The binder covered a largely helical surface of SarZ, an HTH-type transcriptional regulator from Eubacteriales, where hydrophobic side chains lay among charged ones. The starting design was an 82-residue minibinder that met this surface with two helices. All structures here were computed, and each verdict rests on a prediction about the interface, not on a measured affinity.

Target sequence: MSNKNTAISHFLANSFNEIVKTEELAITNRFPELSFKEMSLIEIVHLAELRKTDNSATTIANKLHVTAGTLTTSTSILEKKGYLFRKRWDKDKRVVRIFTTEKGREAYEFHRLFHLEMVDAMVETLSAEEVEALIRALSGISNFFRSKYKKLRLIDKVLAYVDHIDK

Starting binder: MSDDDKEIERLKEIIAELFRRLKDLALQLQELEKEIEKDGDDPELEKEFDKIMEEFLDVFERFIEYLSQIAKVQRRRRERRR

Each variant was built on the current lead, initially the starting design, and compared with it. Substitutions always refer to the binder.

R20N with Q30W: a worse binder, by prediction. In the binder's first helix, Arg20 had formed a salt bridge with target Glu43 and rested against His111 and His115. Asparagine hydrogen-bonded to all three but could not pair charges, a possible cost. The binder's Trp30 touched target Ala13, as glutamine had.

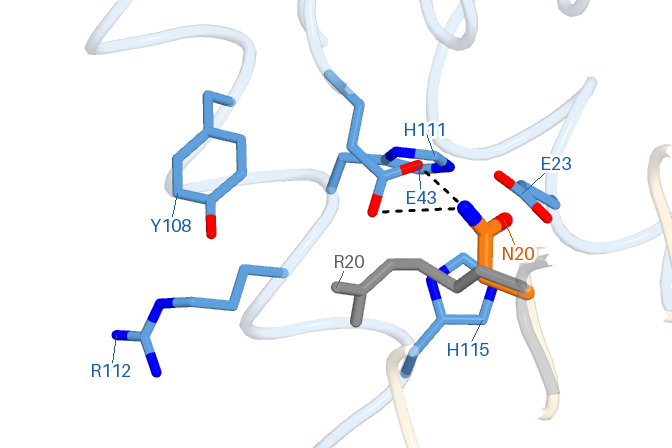
R20N beside target Glu43, His111 and His115, with the old side chain gray, the new one orange and target residues blue. Each close-up shows one of several predicted models, with close polar atoms joined by dashes; the text goes by what most predictions agree on, which may be fewer bonds.

The binder was altered by D50N and A71R, both in its second helix. Its predicted grip stayed about the same, and the lead stood. Neutral Asn50 gave up a salt bridge to target Arg153, while Arg71 made one with target Glu132. The two may have offset each other.

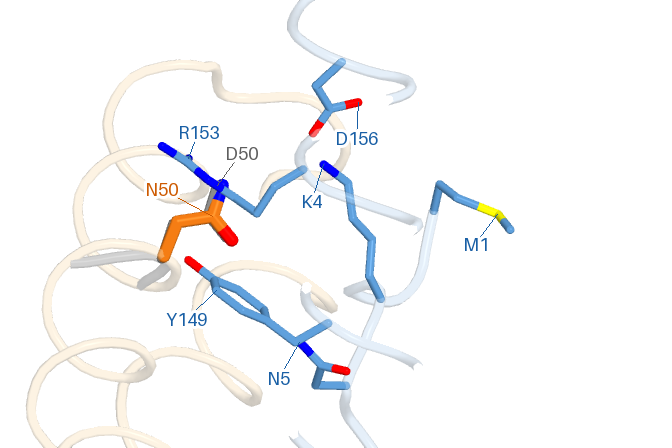
D50N near target Tyr149, Arg153 and Asp156.

The R20F/D24S variant was dropped, being predicted to bind worse. Phenylalanine lay against the target's Ser40, Glu43, His111 and His115, while serine made no lasting contact. Both replacements of binder Arg20 had removed the bridge to target Glu43, suggesting that the charge mattered, though neither was tested alone.

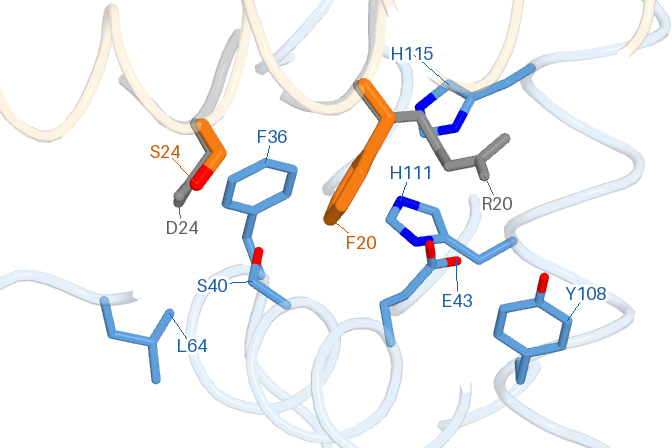
R20F and D24S near target Ser40, Glu43, His111 and His115.

A16L with F49N: weaker predicted binding. Leucine reached target Leu116 as well as His115, but asparagine lost the aromatic ring's packing on target Asn5 and Ser9. The binder shifted, and its Lys12 lost a salt bridge to target Asp120. Extra bulk or lost packing could have caused the move.

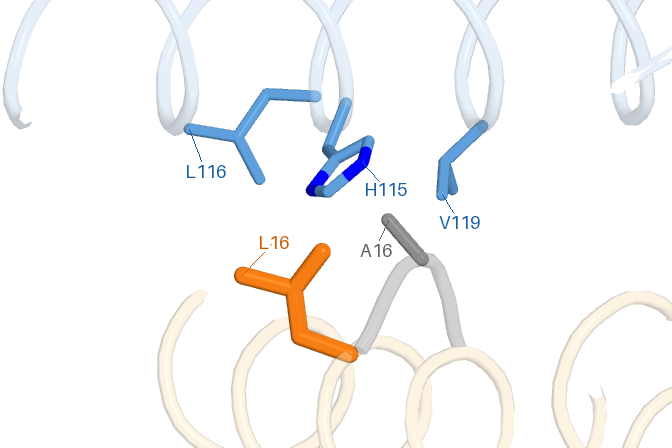
A16L beside target His115, Leu116 and Val119.

The binder received E17Q, E46Y and E54F, and its modelled hold loosened. Position 17 went from a salt bridge with target Arg51 to a hydrogen bond. Phe54 leaned on target Arg153 instead of pairing with Arg146, and Tyr46 lost glutamate's contact with target Met1. Removing acids that faced arginines plausibly hurt.

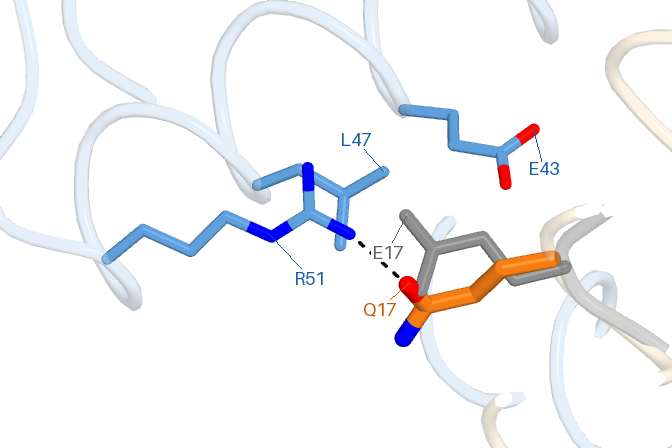
E17Q near target Glu43, Leu47 and Arg51.

The Q28L/R78E variant was a keeper, predicted to bind better, and became the current lead. Leucine lay against target His65 as glutamine had, perhaps offering the ring a better nonpolar partner. Position 78 went from grazing target Ala128 to no steady contact, and binder Glu54 gained a hydrogen bond to target Tyr149. These contacts did not clearly explain the gain.

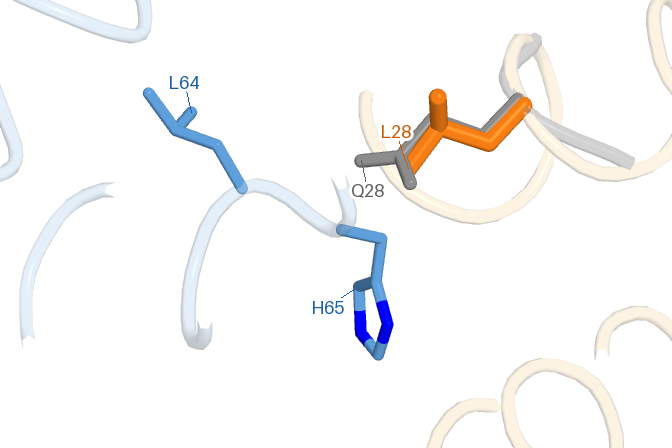
Q28L beside target Leu64 and His65.

E31R with D50N: essentially no change in predicted binding, so neither was kept. Arg31 put a positive charge by target Lys37, where glutamate had formed a salt bridge. Asn50 kept a backbone hydrogen bond to target Tyr149 and removed a like-charge pairing with Asp156. Either the effects cancelled or both were small.

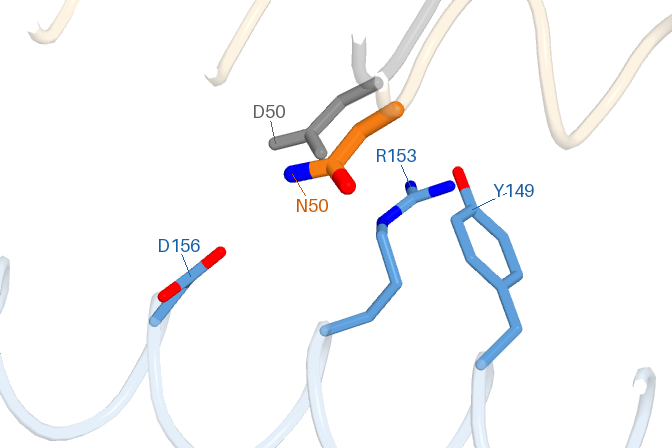
D50N by target Tyr149, Arg153 and Asp156.

The binder was changed by A26G alone. Its computed grip remained much as it was, and the lead kept alanine. Glycine lost the methyl group's contact with target Phe16, which apparently contributed little.

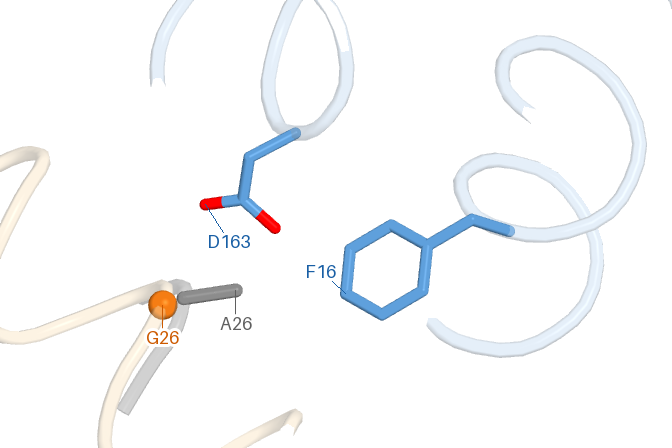
A26G near target Phe16.

The K12R/R21Q/S68W variant was set aside for weaker predicted binding. Binder Lys12 had lain along target Val119 and Val123 while bridging Asp120 and Glu124; arginine kept only the Asp120 bridge and moved onto Leu116. Gln21 lost a hydrogen bond to the backbone of target Lys63. Trp68 added packing on target Glu132 and Ile135, seemingly too little to compensate.

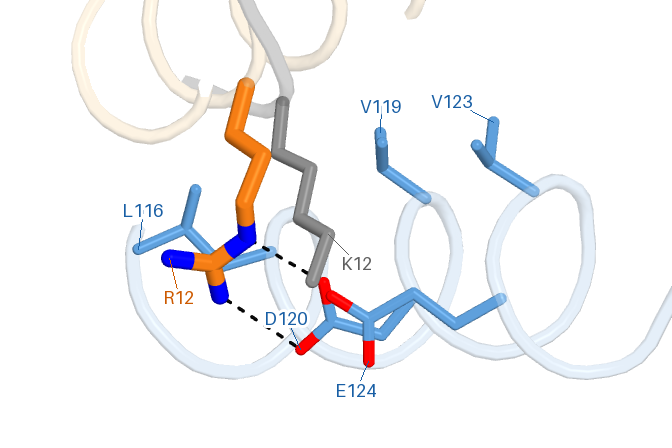
K12R among target Leu116, Val119, Asp120, Val123 and Glu124.

E17D, I70V and A71E: a poorer binder in the model. The shorter Asp17 still paired with target Arg51, and Val70 still touched target Val123. Glu71 gained packing but placed its charge beside target Glu132. Repulsion there was a plausible cost, since arginine at this position had been tolerated.

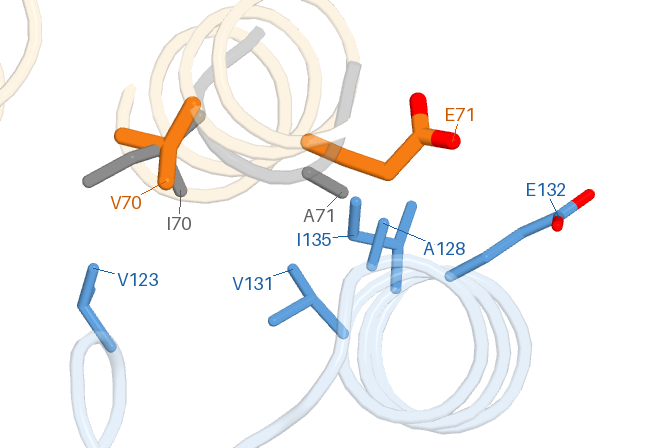
A71E and I70V near target Val123, Val131 and Glu132.

The binder took on E13D, E31I and E54D, and its predicted hold weakened. Asp13 kept the salt bridge to target Arg112 but lost packing on Leu116. Ile31 could not pair with target Lys37, and Asp54 scarcely reached target Tyr149. Because losing the Lys37 bridge had been tolerated earlier, the shortened acids seemed likelier causes.

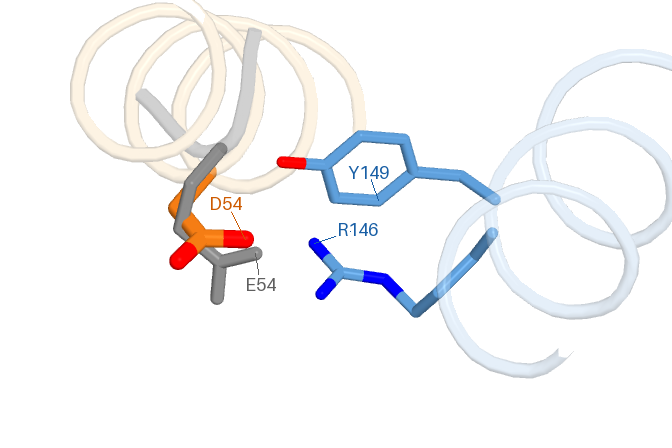
E54D near target Arg146 and Tyr149.

The K23P/L27Y/E48P variant was discarded, with binding predicted to worsen. Pro23 still touched target Phe16 but lost lysine's polar links to target Glu23 and His111. Pro48 lost a hydrogen bond to target His65, while Tyr27 gained contact with target Lys37. Proline lacks a backbone amide hydrogen, so the new prolines probably strained both helices.

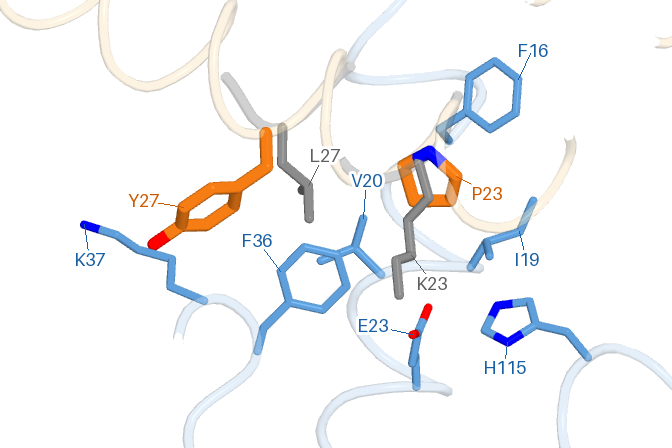
K23P and L27Y near target Phe16, Glu23, Phe36 and Lys37.

E17R with D24E: lower predicted affinity. Arg17 packed against target Leu47 and Arg51, but replaced the salt bridge to Arg51 with a meeting of like charges, the likeliest cost. Glu24 preserved aspartate's hydrogen bond to target Ser40.

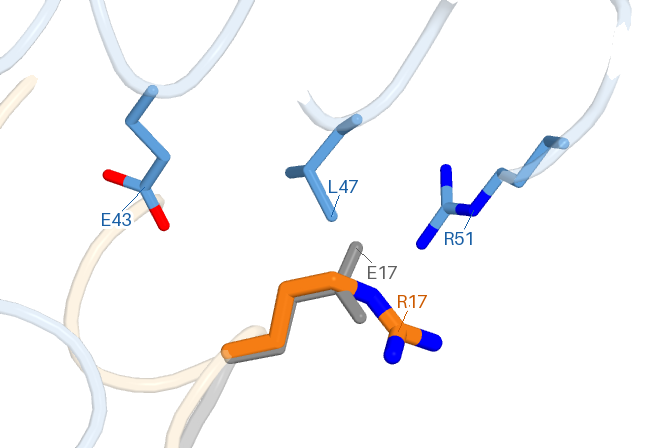
E17R near target Glu43, Leu47 and Arg51.

The binder was altered by D24L, L57F and F60A. Its predicted grip tightened, making this the current lead. Leu24 traded a hydrogen bond to target Ser40 for packing on Phe36 and Ser40, and removed an acid from beside target Glu43. Phe57 lay against target Phe145 and Arg146, much as leucine had, while Ala60 gave up most of the old ring's contact with target Leu138 and Ser142. Relief of repulsion or a better fit of the aromatic ring may have helped, but no substitution was isolated.

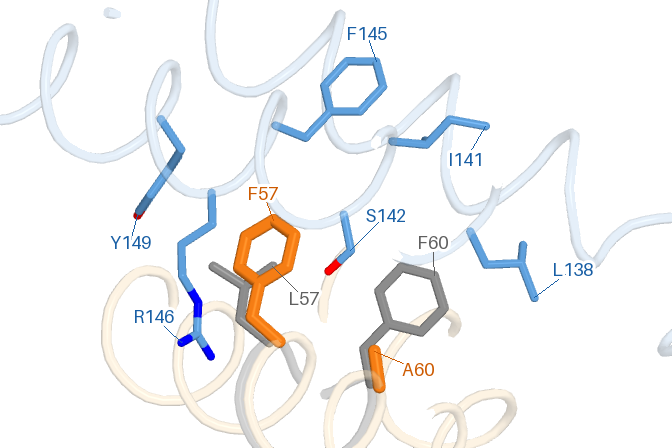
L57F and F60A near target Leu138, Ser142, Phe145 and Arg146.

The K23L variant was kept as the new lead, with stronger predicted binding. Lysine had crossed the target's Phe16, Ile19, Val20 and Phe36 while forming a salt bridge with its Glu23 and a hydrogen bond with His115. Leucine retained all four hydrophobic contacts and neither polar one. Burying a charge in this greasy patch had probably cost more than those bonds repaid, and leucine, unlike proline, also suits a helix.

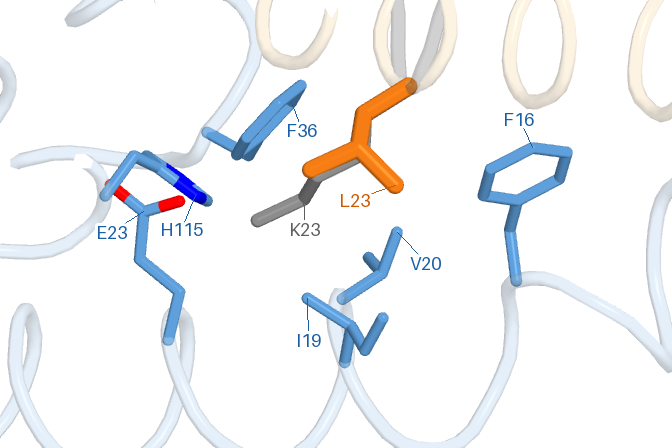
K23L among target Phe16, Ile19, Val20, Glu23 and Phe36.

E33P, E48F and F63G: a worse binder, as computed, and not carried forward. Pro33 lost hydrogen bonds to target Ser9 and His10, and Phe48 replaced a hydrogen bond to target His65 with packing. Binder Phe63 had only brushed target Leu138, so glycine there, like the proline, may have acted by destabilizing its helix.

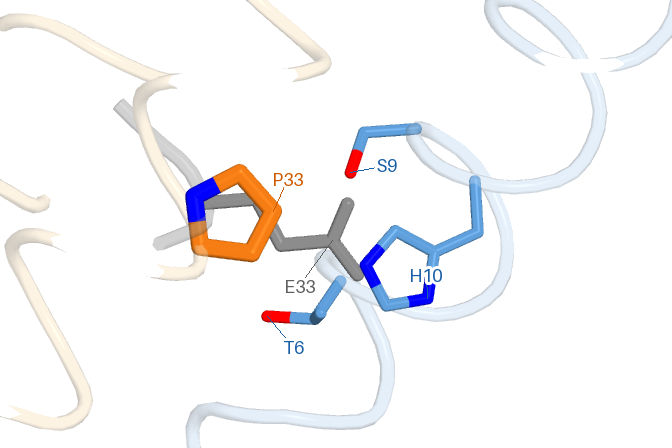
E33P beside target Thr6, Ser9 and His10.

The best design overall carried K23L, D24L, Q28L, L57F, F60A and R78E. It was predicted to bind far better than the start, with a confidently modelled interface.

Final binder: MSDDDKEIERLKEIIAELFRRLLLLALLLQELEKEIEKDGDDPELEKEFDKIMEEFFDVAERFIEYLSQIAKVQRRREERRR

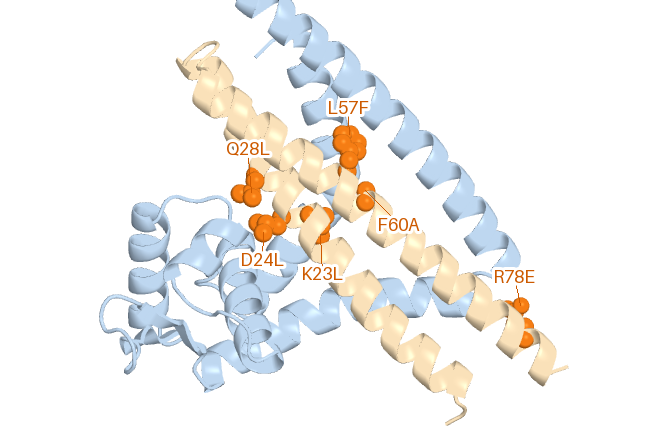
The final complex, with the target pale blue, the binder pale orange and side chains that differ from the start as orange spheres.

The predictions favored a hydrophobic center on the binder. The clearest case was Leu23 against the target's Phe16, Ile19, Val20 and Phe36, flanked by binder Phe19 and Phe56, which were never varied. Leucines at binder positions 24 and 28, and Phe57 with a small residue at 60, were favored only as parts of combinations.

Around that center, the predictions favored keeping complementary charges: binder Lys12 with target Asp120 and Glu124, binder Arg20 with target Glu43, and full-length glutamates at binder positions 13, 17 and 54 facing target Arg112, Arg51 and Arg146. Binder positions 26, 31 and 50 appeared more forgiving. The changes to avoid, inferred from combined substitutions, were proline within the helices, a positive charge facing target Arg51, an acid beside target Glu132, and shortening or neutralizing those glutamates.